Engineer: The target is a flavin reductase family protein from Actinophytocola sp., possibly a single domain of it: MTSTVLTTVDREGWWWACPATSVASLSVSAGQRLLAISIAPDAAGRDTFATADALAIHVLGPEQEALADHFARHPTDFDTAQSAHGLRVECGFEAVPLLADVASRLECRRVNVLTVDEKVVLLAKVVRSHPAPLLRQAS

The starting binder is a nanobody: QVQLVESGGGLVQPGRSLRLSCAASGYTGRIFYMAWYRQAPGKQRELVASITNKGGTRYADSVKGRFTISRDNGKNTVYLQMNSLKPEDTAVYYCNVNVGNYWGQGTQVTVSS

Here is the predicted structure of the unmutated complex.
């Protein structure tokens, strides 16, 4: 199972990242790509992602488990992620931080949020996709 | 191409103040996040202070209450006001934008006892 990390930016301009518990692709008749993204009820960034208009979804490579573990514990600490785990950040749609050198990433606009008890599910439209890097193209 | 130019360092006595400046040029996107790092000889580069494009600030515990980060509206410039300087603040100071992989030469701050 690959780790999935969400990113967004809050109203004060701080970047947030947290692991997703699940991401499901939805089919639509107009060719639009919609996703349902689940966030753990106790995730520190739950409310931030529930109110953000845009987010990015990152599928991490197998060697990037430490980065996912870092954001699970420290959702706003991008500086230690850079210094200790080699994170590089690019600027995405609506100022959302993009994690560089990941297997793939999707930039999304949140179109709805569903809250049942304490569970949050984001409904998001994909606005730009970044394909997986070609890890074997030189070998 | 992105260039980061730090300035304002120098040799000062403990208890004195310095103001560092950093100008970012050649950056083709919006700058949402600016930060100051420092590196003393034989140590890892550490975060000192950071500021968002909306005025949010954060500081390392070792500098809270003594250092103030700010940025200039309409410019890609970040400042670090360093008051009550201590010998342990001695380091080369670097700025960074958007957690990027571009680093300048830095500016040396030396606080001699």
């Amino acid at each position: 199972m690959t780790s999935t990390v969400l990113t967004t930016v809050d109203r004060e301009g701080w970047w947030w990242a947290c692991p997703a518990t699940s991401v499901a692709s939805l089919s639509v008749s107009a060719g639009q790509r919609l996703l349902a993204i689940s966030i753990a009820p106790d995730a520190a960034g739950r409310d931030t992602f529930a109110t953000a208009d845009a987010l990015a979804i990152h599928v991490l490579g197998p060697e990037q488990e430490a980065l996912a573990d870092h954001f699970a514990r420290h959702p706003t600490d991008f500086d230690t992620a850079q210094s200790a785990h080699g994170l590089r950040v690019e600027c995405g749609f609506e100022a959302v931080p993009l994690l560089a050198d990941v297997a793939s990433r999707l930039e999304c606009r949140r179109v709805n949020v569903l809250t049942v008890d304490e569970k949050v599910v984001l409904l998001a439209k994909v606005v730009r996709s970044h394909p997986a890097p070609l890890l074997r193209q030189a070998s | 191409q992105v260039q980061l130019v730090e300035s304002g360092g120098g040799l000062v006595q403990p208890g004195r103040s310095l103001r560092l400046s950093c100008a970012a040029s050649g950056y083709t996107g919006r700058i949402f996040y600016m930060a100051w790092y420092r590196q003393a000889p034989g140590k890892q580069r550490e975060l000192v202070a950071s500021i968002t494009n909306k005025g949010g600030t954060r500081y390392a515990d070792s500098v809270k209450g003594r250092f103030t980060i700010s940025r200039d509206n309409g410019k890609n410039t970040v400042y670090l006001q360093m008051n009550s300087l201590k010998p342990e603040d001695t380091a080369v100071y670097y700025c960074n934008v958007n957690v990027g992989n571009y680093w300048g030469q830095g500016t040396q701050v030396t606080v001699s006892s």

How does it sit, numbering each chain sequentially rather than by an antibody scheme?

Analyst: All structures and outcomes here are computed predictions, and measured binding could differ. The binder's CDR2 loop lies along target Glu12, Gly13 and Trp14. In CDR1, Phe32 meets target Cys91 and Ala95, while Tyr33 rests against target Trp14 and Trp15. Tyr33 and framework Tyr37 both hydrogen-bond to target Asp79. In CDR3, Val99 sits among target Trp15, Phe78, Gln82 and Val89.

Engineer: Which direction does predicted binding move on changing binder asparagine 53 to phenylalanine?

Analyst: Upward, making this variant the running best. Asn53 only grazes target Gly13, whereas Phe53 lies against Gly13 and Ala95. Such small residues plausibly leave room for a flat, nonpolar ring. Binder Phe32 also gains contact with target Trp15 as binder Tyr33 loses it, and binder Leu47 leaves target Asp79.

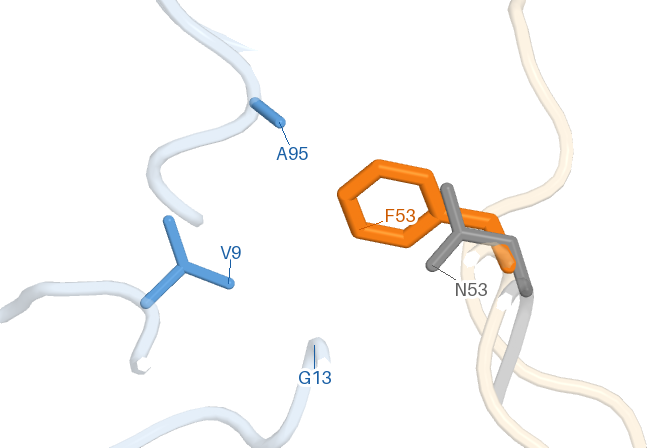
Binder asparagine 53 (gray) to phenylalanine (orange), with target Val9, Gly13 and Ala95 in blue. Only one of the repeated predictions is pictured each time, with dashes for its possible hydrogen bonds; some don't hold up in repeat predictions, and the text doesn't count them.

Engineer: Rate phenylalanine 32 to tryptophan, serine 50 to tyrosine and phenylalanine 53 to tyrosine together: helps, hurts, or neutral?

Analyst: Hurts predicted binding badly, leaving no reliable placement. The original residues touch target Gly13, Trp14, Trp15, Cys91 and Ala95. Every replacement adds bulk, so crowding is plausible, but none can be singled out.

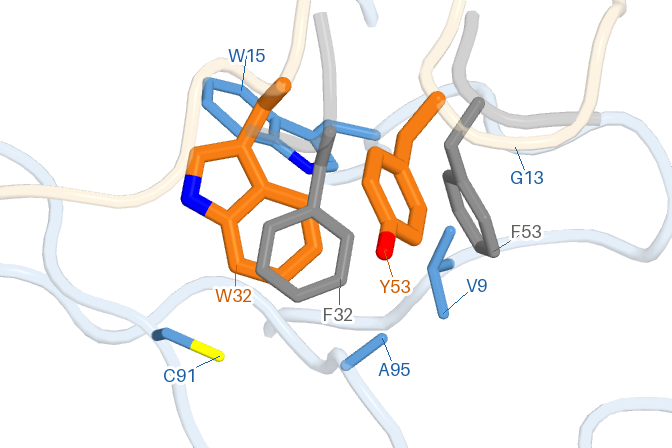
Binder phenylalanine 32 to tryptophan and phenylalanine 53 to tyrosine, with target Gly13, Trp15, Cys91 and Ala95.

Engineer: Claim: the arginine 30 to serine variant and the running best are predicted to bind about equally. True or false?

Analyst: True, so Arg30 stays. It has no consistent target contact here, and serine merely brushes target Cys91. Binder Tyr33 regains target Trp15 without evident benefit.

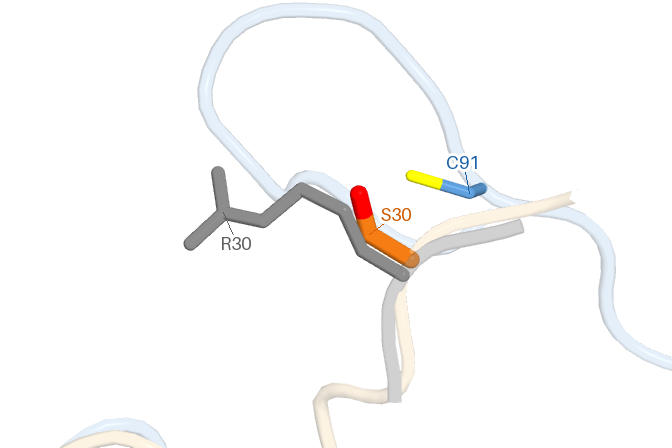
Binder arginine 30 to serine, with target Cys91.

Engineer: Which way does modelled binding go with serine 50 to phenylalanine?

Analyst: Sharply downward. Binder Ser50 sits against target Trp14, and with phenylalanine the nanobody cannot be placed with confidence. The space probably cannot hold a ring, which also fits the earlier variant containing tyrosine there.

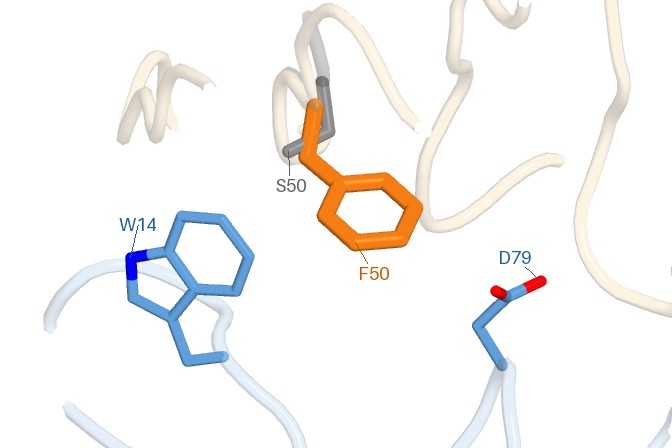
Binder serine 50 to phenylalanine, with target Trp14 and Asp79.

Engineer: Does arginine 30 to serine with glycine 100 to serine help, hurt, or make no difference?

Analyst: It makes little predicted difference, and neither is kept. Binder position 100 hydrogen-bonds to target Gln82 through its backbone, which serine also provides. Ser30 again skims target Cys91, and target Trp15 exchanges binder Phe32 for Tyr33.

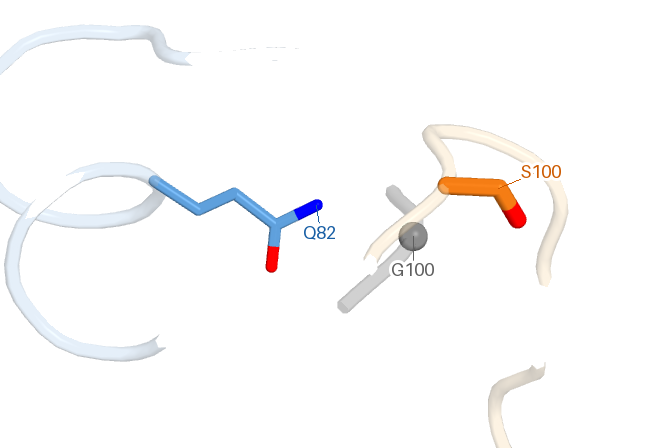
Binder glycine 100 to serine, with target Gln82.

Engineer: True or false: a variant with threonine 52 to tryptophan, arginine 58 to methionine and asparagine 101 to glutamine matches the running best?

Analyst: False; it is expected to bind far worse. In the running best, Thr52 hydrogen-bonds to the target's Glu12 backbone, Arg58 lies against target Trp14, and Asn101 hydrogen-bonds to target Gln82. The variant has no dependable arrangement to show which replacement matters.

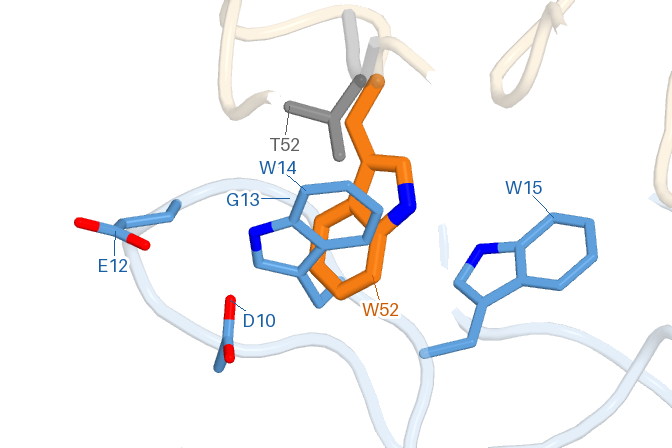
Binder threonine 52 to tryptophan, overlaid on the earlier design's pose, with target Glu12, Gly13 and Trp14.

Engineer: Where does predicted binding move with arginine 58 to threonine alone?

Analyst: Far downward, with no convincing fit remaining. Arginine's long chain and flat, charged tip suit an aromatic face like that of target Trp14. Short, branched threonine probably cannot reproduce that contact.

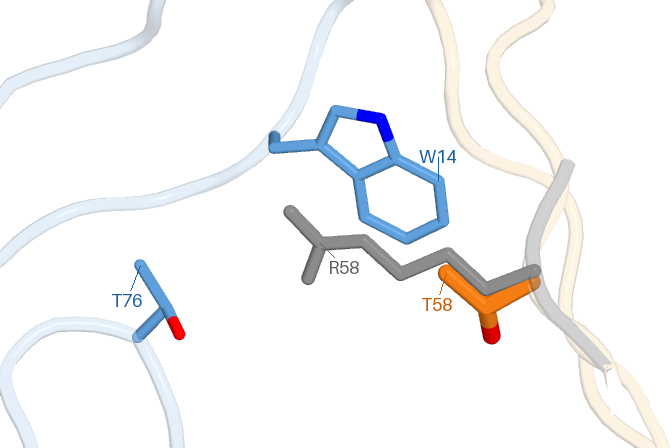
Binder arginine 58 to threonine, overlaid on the earlier design's pose, with target Trp14 and Thr76.

Engineer: Rate arginine 58 to tyrosine with asparagine 101 to threonine: helpful, harmful, or neutral?

Analyst: Very harmful to modelled binding. The original residues meet target Trp14 and Gln82, and the variant's position is uncertain. A ring may be no substitute for Arg58, though the replacement at 101 could contribute.

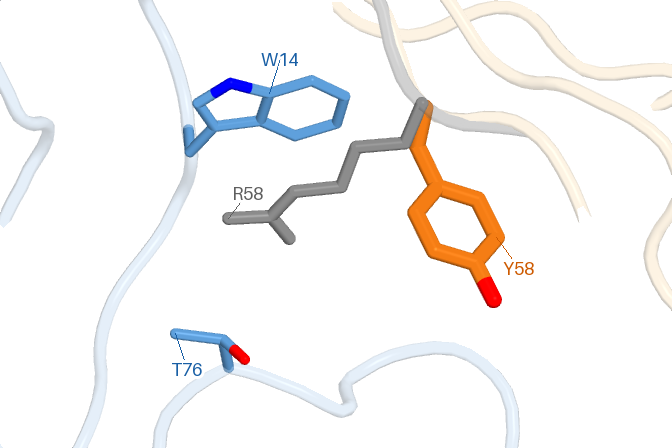
Binder arginine 58 to tyrosine, overlaid on the earlier design's pose, with target Trp14 and Thr76.

Engineer: Claim: threonine 57 to phenylalanine plus valine 99 to isoleucine leaves predicted binding about equal. True or false?

Analyst: False; predicted binding is worse. Binder position 57 only grazes target Trp14 either way. Ile99 keeps target Trp15 and Gln82 but trades Phe78 for Val89, while binder Phe32 loses target Trp15. Isoleucine may fit less well, but its effect is not isolated.

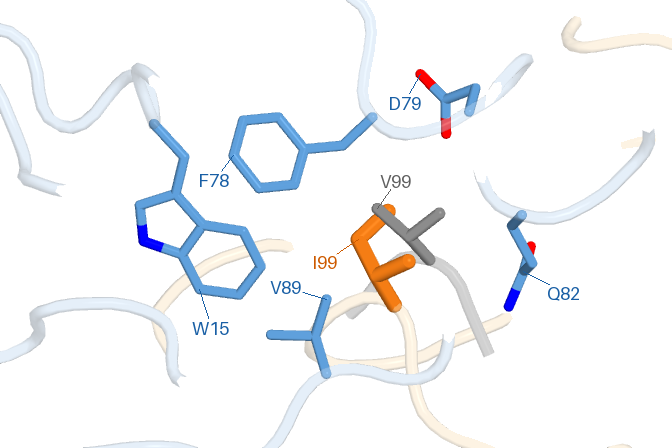
Binder valine 99 to isoleucine, with target Trp15, Phe78, Gln82 and Val89.

Engineer: Which direction does the prediction take with serine 50 to aspartate, arginine 58 to lysine and glycine 100 to glutamate?

Analyst: Steeply downward, and no trustworthy complex emerges. Binder Ser50 and Arg58 originally touch target Trp14, and Gly100 bonds to target Gln82. New negative charges may suit a site containing Asp79 poorly, or lysine may fail to mimic arginine's flat tip.

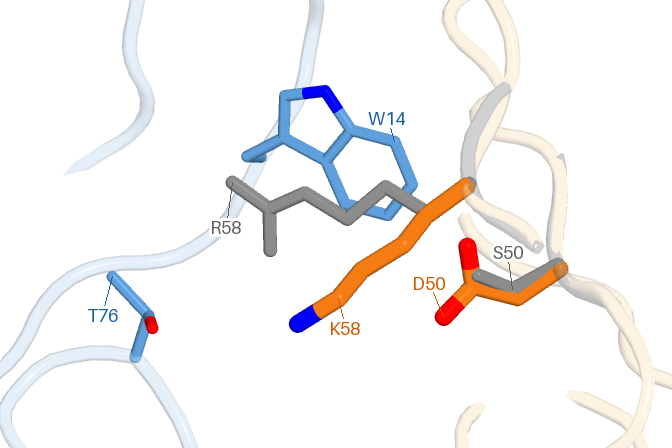
Binder arginine 58 to lysine and serine 50 to aspartate, overlaid on the earlier design's pose, with target Trp14 and Thr76.

Engineer: Rate phenylalanine 53 to lysine: helps, hurts, or neutral?

Analyst: Hurts, by prediction. Lysine gives up the ring's contacts with target Gly13 and Ala95 and finds no lasting partner. New hydrogen bonds, from binder Lys54 to the target's Arg11 backbone and binder Arg58 to target Thr76, apparently do not compensate. This patch seems to prefer a nonpolar cover.

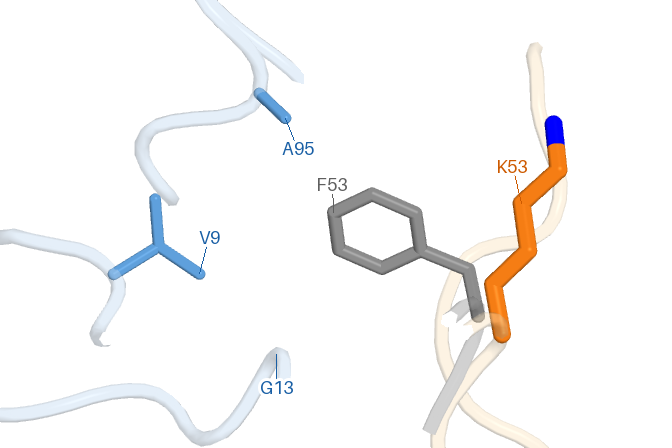
Binder phenylalanine 53 to lysine, with target Val9, Gly13 and Ala95.

Engineer: True or false: the lysine 54 to tyrosine variant is on a par with the running best?

Analyst: False; its computed binding is far worse. Lys54 lies along target Glu12 and Gly13, while the variant has no clear resting place. A flexible, positive side chain plausibly suits this acidic neighbor better than a rigid ring.

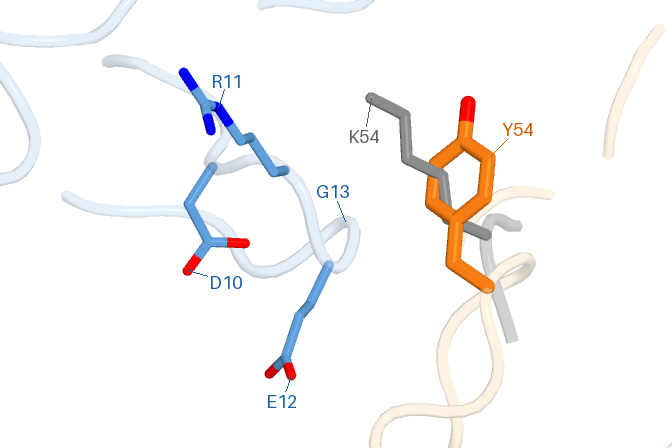
Binder lysine 54 to tyrosine, with target Asp10, Arg11, Glu12 and Gly13.

Engineer: Which way does expected binding move with phenylalanine 32 to leucine?

Analyst: Nowhere; it stays about flat, and the running best keeps Phe32. Leucine touches the same target residues, Trp15, Cys91 and Ala95, suggesting that nonpolar contact suffices here without an aromatic ring.

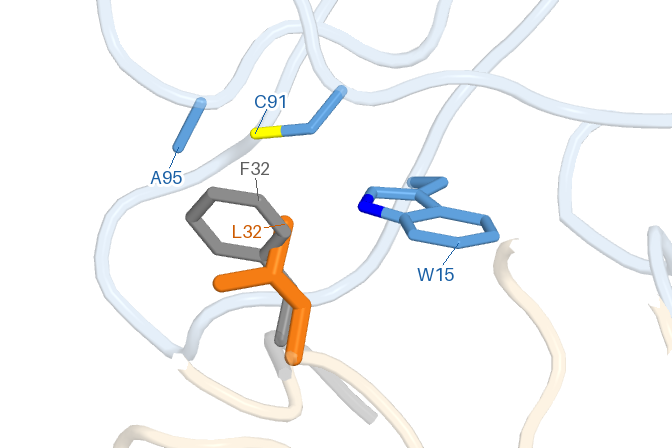
Binder phenylalanine 32 to leucine, with target Trp15, Cys91 and Ala95.

Engineer: How do threonine 52 to isoleucine, phenylalanine 53 to isoleucine and valine 99 to phenylalanine rate together?

Analyst: They hurt greatly in the prediction, and the binder's placement becomes unreliable. Position 52 loses its hydroxyl beside the target's Glu12 backbone, 53 loses its ring over target Gly13 and Ala95, and 99 gains bulk beside target Trp15 and Phe78. Any of these could be responsible.

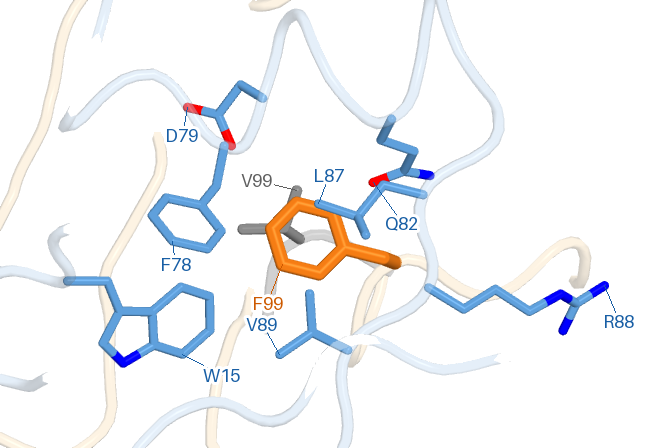
Binder valine 99 to phenylalanine, with target Trp15, Phe78, Gln82 and Val89.

Engineer: Claim: a variant with threonine 52 to asparagine and glycine 56 to asparagine roughly equals the running best. True or false?

Analyst: False; it is predicted to bind better and becomes the running best. Asn52 keeps the hydrogen bond to the target's Glu12 backbone and also bonds to that of Gly13. Where Gly56 made only glancing contact, Asn56 bonds to the Glu12 backbone and rests against target Trp14. Small amides seem well matched to this exposed backbone, though neither earns the credit alone.

Elsewhere, binder Phe53 reaches target Val9, Lys54 bonds to the target's Arg11 backbone, and Leu47 regains target Asp79, while Ser50 leaves target Trp14.

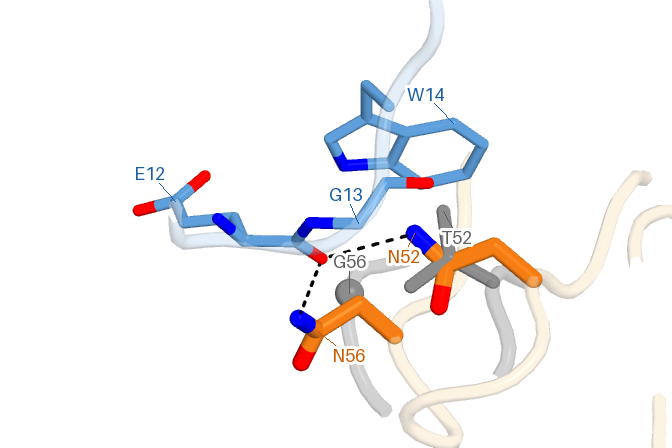
Binder threonine 52 to asparagine and glycine 56 to asparagine, with target Glu12, Gly13 and Trp14.

Engineer: Where does modelled binding go with phenylalanine 32 to leucine, tyrosine 33 to isoleucine and isoleucine 51 to leucine?

Analyst: Upward, and all three enter the running best. Leu32 keeps target Cys91 and Ala95 and adds Trp15. Ile33 stays against target Trp14 and Trp15 but gives up tyrosine's contact and hydrogen bond with Asp79. Position 51 has no stable target contact either way.

Binder Arg30 now meets target Cys91, Ser50 returns to target Trp14, and Asn56 bonds to the target's Glu12 side chain. Smaller CDR1 residues may let the surfaces settle together, but that is an inference.

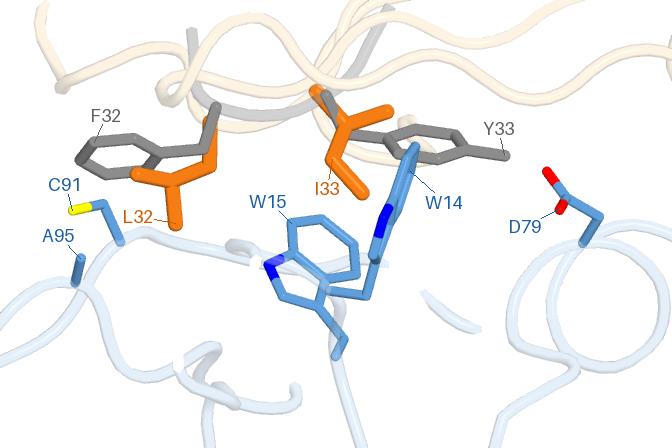
Binder phenylalanine 32 to leucine and tyrosine 33 to isoleucine, with target Trp14, Trp15, Asp79, Cys91 and Ala95.

Engineer: Rate arginine 30 to valine, leucine 32 to tyrosine and phenylalanine 53 to histidine: helps, hurts, or neutral?

Analyst: Hurts predicted binding. Tyr32 keeps leucine's partners, but Val30 scarcely reaches target Cys91, and His53 loses target Val9 and Ala95 and only skims Gly13. Binder Ile33 also loses target Trp14. A cost from polarity at 53 would agree with the lysine variant, though it is not isolated here.

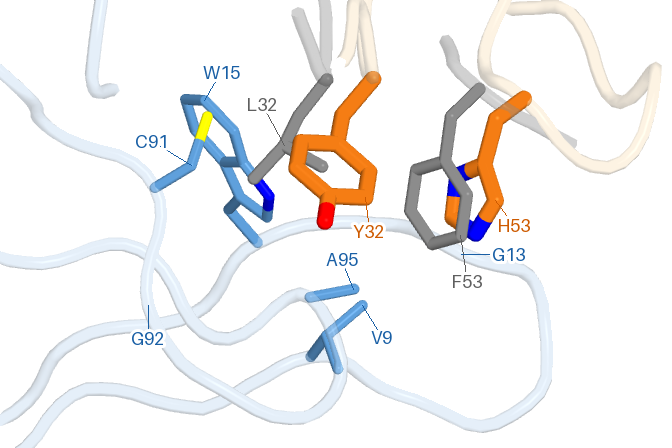
Binder leucine 32 to tyrosine and phenylalanine 53 to histidine, with target Val9, Gly13, Trp15, Cys91 and Ala95.

Engineer: True or false: leucine 51 to isoleucine leaves expected binding about equal?

Analyst: True, so Leu51 stays. Leucine has no regular target partner, and isoleucine just brushes target Trp14. This reversal suggests that the earlier gain comes from the replacements at 32 and 33, singly or together.

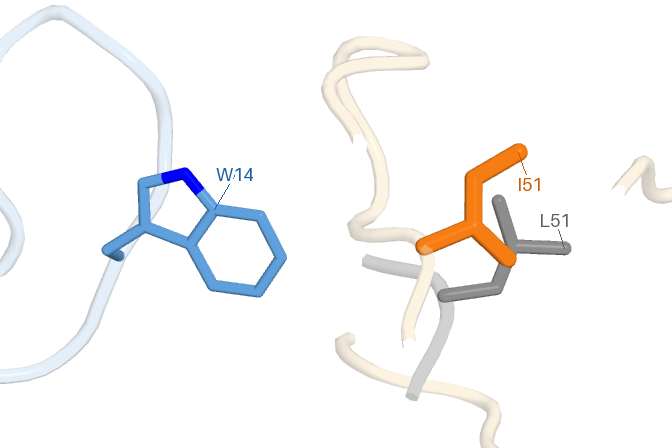
Binder leucine 51 to isoleucine, with target Trp14.

Engineer: Which design is best overall?

Analyst: This one: QVQLVESGGGLVQPGRSLRLSCAASGYTGRILIMAWYRQAPGKQRELVASLNFKGNTRYADSVKGRFTISRDNGKNTVYLQMNSLKPEDTAVYYCNVNVGNYWGQGTQVTVSS

It carries phenylalanine 32 to leucine, tyrosine 33 to isoleucine, isoleucine 51 to leucine, threonine 52 to asparagine, asparagine 53 to phenylalanine and glycine 56 to asparagine. It is predicted to bind far better than the start, with a confidently modelled interface.

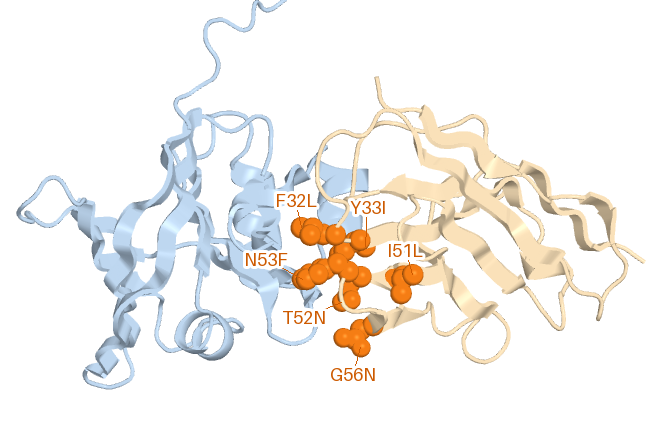
The whole final complex, with the target pale blue, the binder pale orange and side chains that differ from the start as orange spheres.

Engineer: What does this target want from a binder?

Analyst: The predictions favor a CDR2 fitted closely to target Arg11 through Trp14. That means small amides paired at binder 52 and 56 to hydrogen-bond to the target's backbone, Lys54 beside target Glu12, and Arg58 against target Trp14. At binder 53, they favor nonpolar phenylalanine over target Val9, Gly13 and Ala95.

Around target Trp15, they favor modest nonpolar side chains: binder Leu32, Ile33 and Val99, although phenylalanine at 32 does about as well when compared alone. Binder Tyr37 retains its hydrogen bond to target Asp79, and positions 30, 51 and 100 tolerate the mild or peripheral changes seen in the neutral variants.

The predictions argue most clearly against a ring at binder 50 or 54, a strongly polar residue at 53, and replacing Arg58. Larger side chains at 99 and hydrophobic ones at 52 also look unfavorable, though that evidence comes only from combined replacements.